The starting design is a 79-residue minibinder that rests its third and fourth helices against a bacterial polymerase beta nucleotidyltransferase domain-containing protein.

Starting design: MSEELEKMTPKELHAFLLKLMKDTRDEVMNSNSPSFKQLFKDMLKYAKEKGPKGISKKLLILMIEQTIIGVNRVRAANQ

Target: MASIDDRERIEEIVKAFGKLIKEKIRVRHLYLYGSYAKGTHSPESDIDVAVVADNFSGDPIEDTMLLMKLRRKIDYRIEPHPFKTEEFNLSNPLAKEIITTGKEIY

The binder's Leu39, Met43, Leu59, Leu62, Met63 and Gln66 gather around target Met65, with polar contacts farther out. All structures and binding effects here are computed, so experiments might disagree.

Binder Tyr46 hydrogen-bonds to target Asp59 and lies against it and Ile61. Is binding enhanced by histidine in place of Tyr46?

Prediction: No, greatly diminished. No reliable bound structure emerges. Histidine may be too short to supply both the hydrogen bond and the packing.

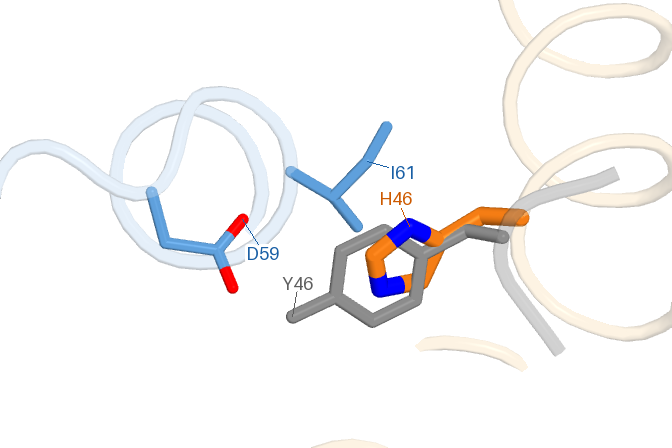
Histidine (orange) in place of Tyr46 (gray), with target Asp59 and Ile61 (blue). These views use one predicted model apiece and draw its polar contacts as dashes; the text goes by what most predictions agree on, which may be fewer bonds.

Binder Met43, Leu59 and Leu62 all touch target Met65, the leucines also reaching Glu62 and Lys69 respectively. For tighter binding, is it worth making a variant with phenylalanine in place of Met43 and Leu62, and valine in place of Leu59?

Prediction: No, it probably binds far worse. Its placement is uncertain. Two rigid rings may crowd target Met65, though no single mutation can be blamed.

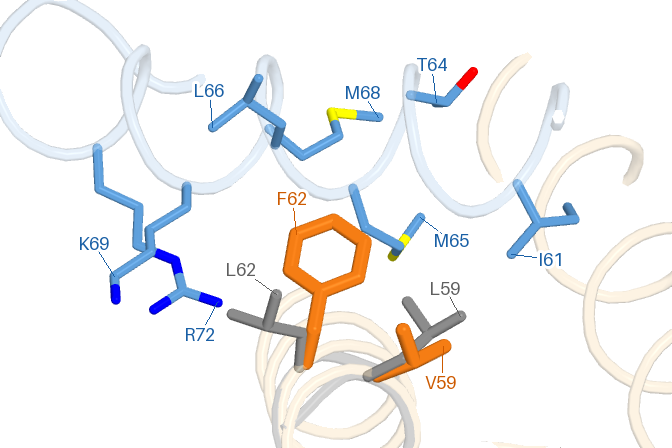
Phenylalanine in place of Leu62 and valine in place of Leu59, overlaid on the baseline pose near target Met65 and Lys69.

Binder Leu39 and Leu59 flank target Met65, while binder Glu65 forms a salt bridge with target Arg72. Is affinity gained or lost with isoleucine in place of Leu39, methionine in place of Leu59 and serine in place of Glu65?

Prediction: Likely a heavy loss, with no dependable pose. Serine cannot keep the salt bridge, and the reshaped hydrophobic residues may also fit poorly.

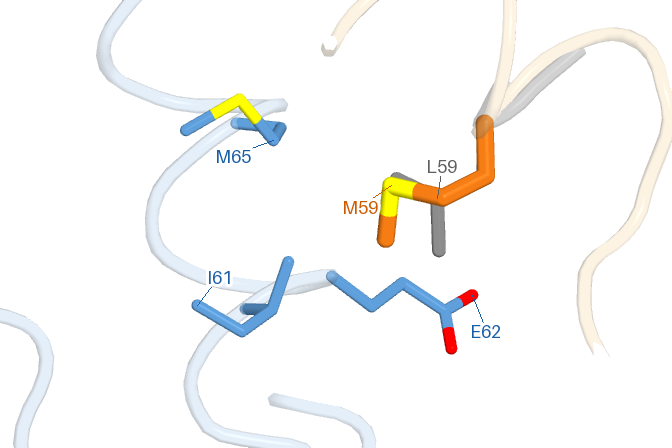
Methionine in place of Leu59, overlaid on the baseline pose near target Ile61, Glu62 and Met65.

Binder Lys50 grazes target Asp59, while binder Leu62 and Gln66 together cover target Met65, Met68 and Lys69. Is binding enhanced by leucine in place of Lys50 and valine in place of both Leu62 and Gln66?

Prediction: No, sharply diminished. The model settles on no clear arrangement. Short, branched valines may leave gaps, and they favor helices less.

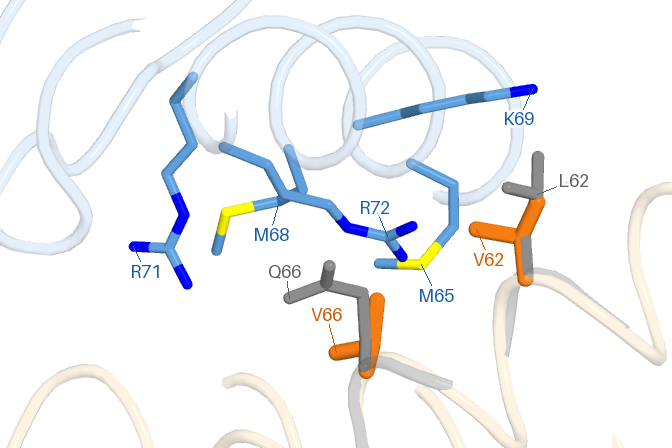
Valine in place of Gln66 and Leu62, overlaid on the baseline pose near target Met65, Met68 and Lys69.

Binder Met63 touches target Ile61 and joins binder Leu62 and Gln66 around target Met65. Is a variant with phenylalanine in place of Leu62 and leucine in place of both Met63 and Gln66 worth synthesizing?

Prediction: No, it probably binds much worse. Without a trustworthy pose, contacts cannot explain why.

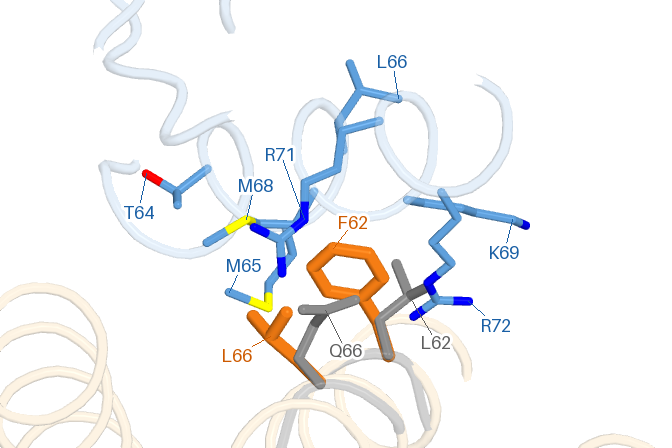
Leucine in place of Gln66 and phenylalanine in place of Leu62, overlaid on the baseline pose near target Met65, Met68 and Arg72.

Binder Glu65 pairs with target Arg72. Does affinity rise or fall with just asparagine in place of Glu65?

Prediction: It likely falls steeply, and no convincing complex forms. Asparagine is shorter and neutral, which suggests that the salt bridge matters. The starting design remains the baseline.

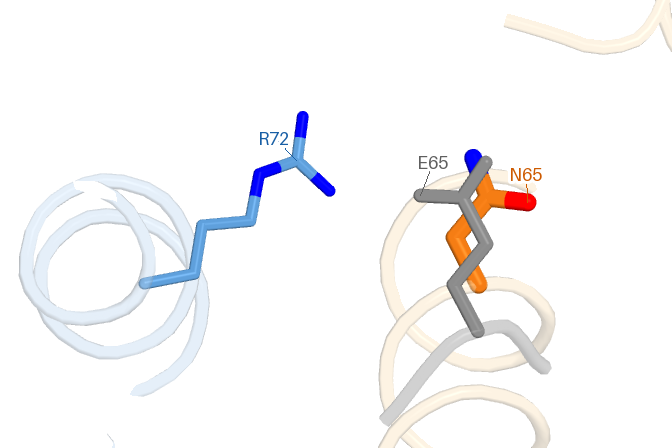
Asparagine in place of Glu65, with target Arg72.

Binder Arg25 and Lys53 make no lasting target contact, while Gln66 rests on target Met65 and Met68. Is binding enhanced by glutamate in place of both Arg25 and Gln66, with aspartate in place of Lys53?

Prediction: Yes, greatly enhanced, and all three mutations enter the baseline. Binder Glu66 keeps the methionine contacts and adds salt bridges to target Arg71 and Arg72, while binder Leu59 now reaches target Ile61. Adding a complementary charge without changing length plausibly explains the gain, although the other two mutations may contribute.

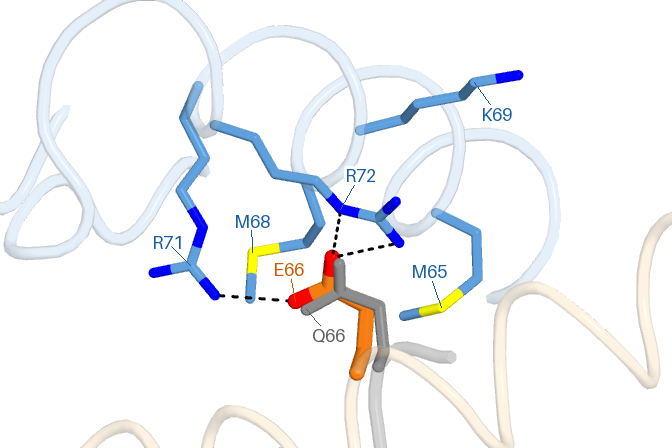
Glutamate in place of Gln66, with target Met65, Met68, Arg71 and Arg72.

Binder Gly70, in the fourth helix, has no persistent target contact. Is phenylalanine in place of Gly70 worth making for tighter binding?

Prediction: Yes, likely worth it, and it joins the baseline. Phe70 has no steady target partner either, but binder Ser33 gains a hydrogen bond to target Asp46, and binder Phe36 and Leu39 gain contact with target Met68 and Thr64 respectively. Replacing a flexible glycine may steady the helix and help indirectly.

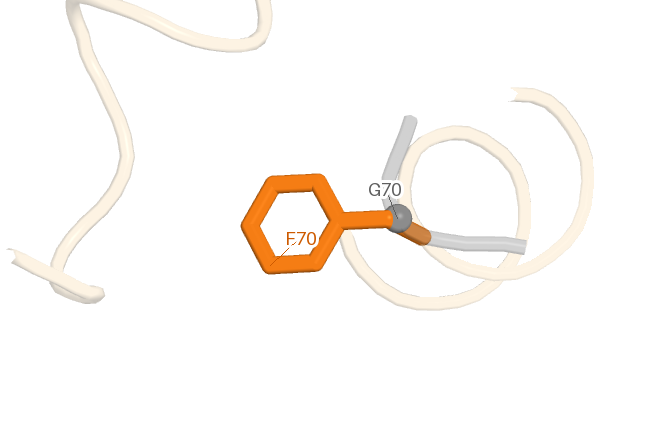
Phenylalanine in place of Gly70, with no target residue near enough to draw.

Binder Ile69 sits against target Arg72 and Tyr76. Does tryptophan in place of Ile69 gain or lose affinity?

Prediction: It likely loses a great deal. Tryptophan retains only Tyr76, and binder Ser33, Ser35 and Phe36 lose contacts with target Asp46, Asp48 and Met68 respectively. The bulky ring may push the binder out of position.

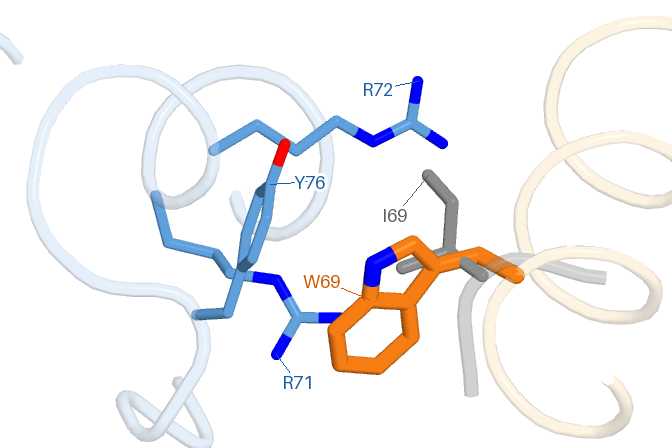
Tryptophan in place of Ile69, with target Arg71, Arg72 and Tyr76.

Binder Tyr46 still engages target Asp59 and Ile61. Is binding enhanced by leucine in place of Tyr46?

Prediction: No, strongly diminished. Leucine touches Ile61 but gives up Asp59. Binder Leu59 and Met63 also lose target Ile61, and binder Leu39 loses target Met68. Together with the histidine result, this suggests that the site needs tyrosine's long ring and terminal hydroxyl.

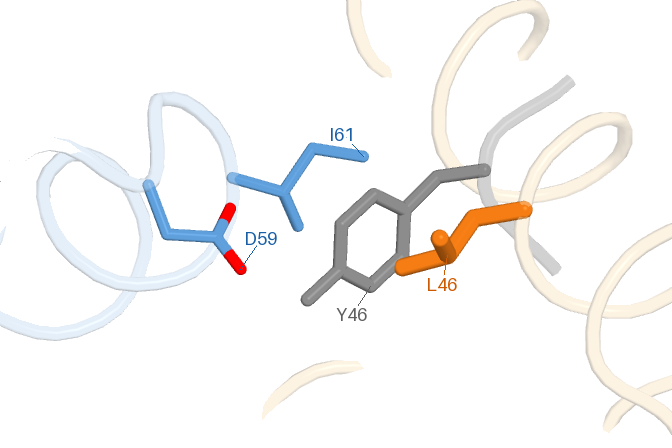
Leucine in place of Tyr46, with target Asp59 and Ile61.

Binder Ser35 hydrogen-bonds to target Asp46 and Asp48 and touches Glu79. Binder Met43 meets target Met65, and binder Arg73 leans on target Tyr76, bonding to its backbone. Is it worth synthesizing a variant with arginine in place of Ser35, tryptophan in place of Met43 and glutamine in place of Arg73?

Prediction: No, it probably binds far worse. Binder Arg35 trades both aspartate bonds for one to the backbone of target Pro80, and binder Gln73 only brushes Tyr76. Binder Trp43 adds target Ile61, but its neighbors lose packing. Lost hydrogen bonds and crowding could both contribute.

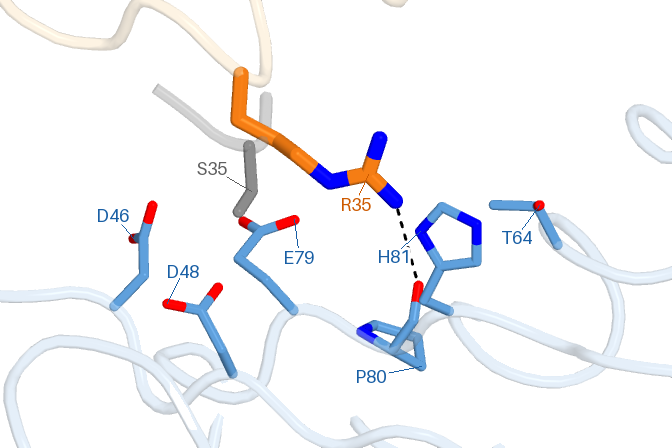
Arginine in place of Ser35, with target Asp46, Asp48, Glu79 and Pro80.

Binder Ser35 holds those target aspartates, Leu39 touches target Thr64, Met65 and Met68, and binder Glu66 bridges target Arg71 and Arg72. Which way does affinity move with glycine in place of Ser35, phenylalanine in place of Leu39 and aspartate in place of Glu66?

Prediction: Likely far downward. Binder Asp66 keeps both bridges, and new contacts appear, including binder Phe39 with target Ile61 and binder Arg73 with target Asp46. Yet glycine loses serine's hydrogen bonds, and binder Met43 and Ile69 lose target Met65 and Arg72 respectively. These losses may outweigh the additions.

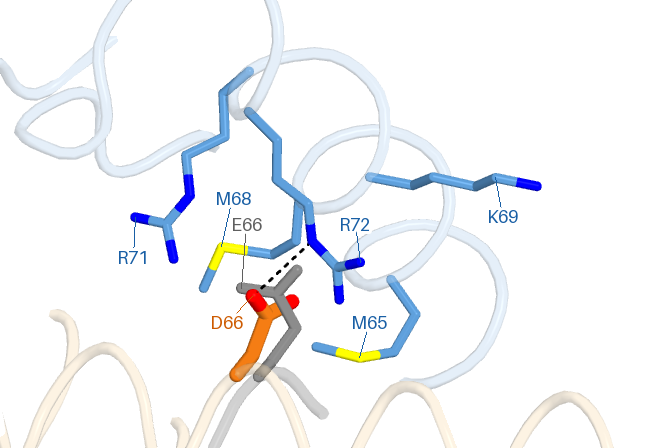
Aspartate in place of Glu66, with target Met65, Met68, Arg71 and Arg72.

Binder Ile69 spans target Arg72 and Tyr76. Is binding enhanced by phenylalanine in place of Ile69?

Prediction: No, greatly diminished. Like tryptophan, it keeps only Tyr76, while binder Leu39 and Arg73 lose packing against target Met68 and Tyr76 respectively. Aromatic rings seem to fit this spot poorly.

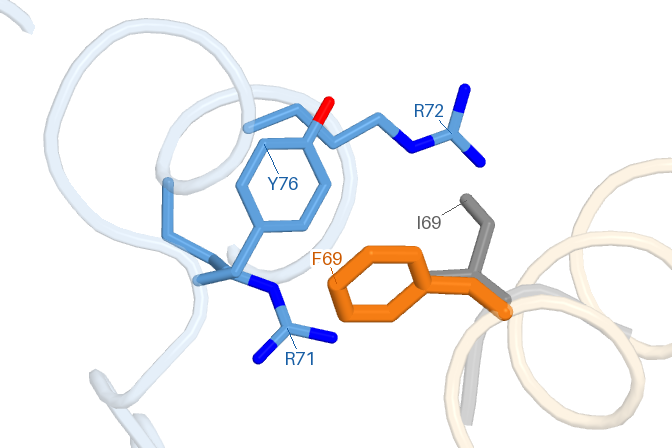
Phenylalanine in place of Ile69, with target Arg71, Arg72 and Tyr76.

Binder Ser33 and Ser35 bond to the target's aspartates, and binder Leu62 meets target Met65 and Lys69. Is a variant with arginine in place of Ser33, asparagine in place of Ser35 and tyrosine in place of Leu62 worth making?

Prediction: No, it probably binds worse. Binder Arg33 forms a salt bridge with target Asp46 and bonds to the backbone of target Glu44. The other two keep their partners, but binder Leu39 loses target Met68. The contacts do not clearly explain the decline.

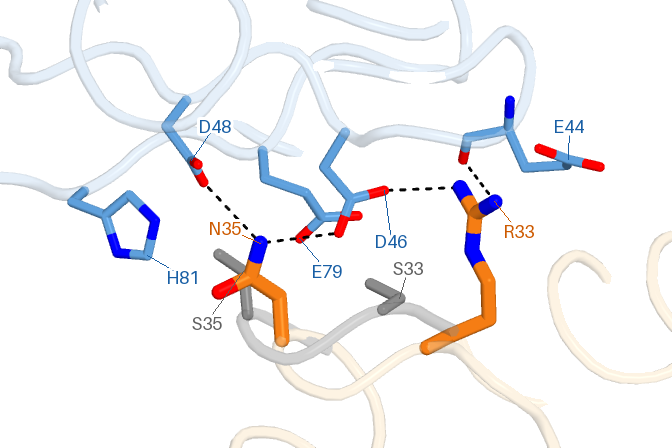
Asparagine in place of Ser35 and arginine in place of Ser33, with target Glu44, Asp46 and Asp48.

Binder Asn72 has no regular partner on the target. Does glutamate in place of Asn72 gain or lose affinity?

Prediction: Likely neither; affinity probably holds. Glutamate also finds no partner, which may be why. The baseline keeps asparagine.

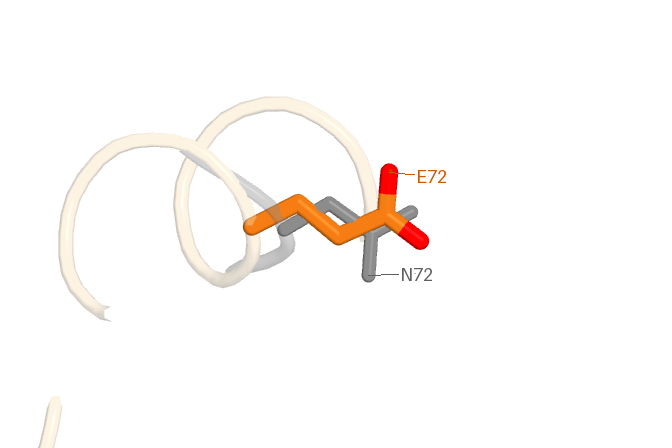
Glutamate in place of Asn72, with no target residue near enough to draw.

Binder Leu62 and Met63 together cover target Ile61, Met65 and Lys69. Binder Arg73 holds target Tyr76 but lies near the like-charged target Arg71. Is binding enhanced by alanine in place of Leu62, valine in place of Met63 and glutamine in place of Arg73?

Prediction: No, diminished. The smaller side chains keep target Met65 but lose Lys69 and Ile61, and glutamine touches Tyr76 without the backbone bond. Any relief from repulsion seems too small to compensate.

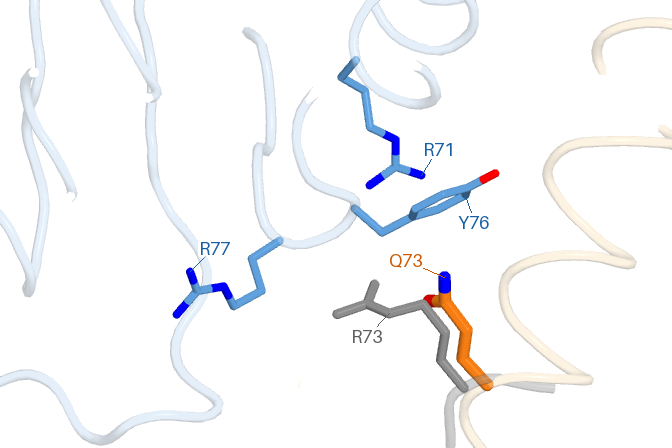
Glutamine in place of Arg73, with target Arg71, Tyr76 and Arg77.

The best design, predicted to bind far better than the start, carries glutamate in place of Arg25 and Gln66, aspartate in place of Lys53 and phenylalanine in place of Gly70.

Final design: MSEELEKMTPKELHAFLLKLMKDTEDEVMNSNSPSFKQLFKDMLKYAKEKGPDGISKKLLILMIEETIIFVNRVRAANQ

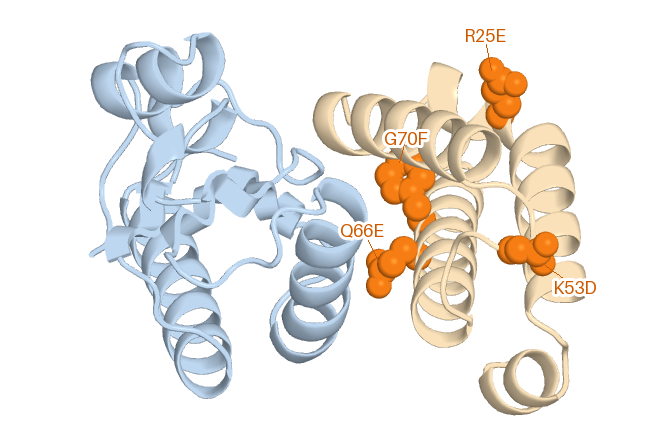
The final complex, with the target pale blue, the binder pale orange and the mutated side chains as orange spheres.

What, then, does this target want? The predictions favor leucines at binder positions 39, 59 and 62 and methionines at 43 and 63, enclosing target Met65. They favor glutamate at binder 65 facing target Arg72, and at binder 66 facing both Arg71 and Arg72. Around the edge, they favor binder Tyr46 for target Asp59, small polar serines at binder 33 and 35 for target Asp46 and Asp48, and binder Ile69 and Arg73 against target Tyr76. Binder Phe70 appears to help indirectly.

The predictions argue against aromatic rings at binder 69, shorter substitutes for Tyr46 and a neutral residue at 65. They also discourage resizing the hydrophobic cluster or replacing the serines or Arg73, though those lessons, like the case for Glu66, rest on variants with several mutations at once.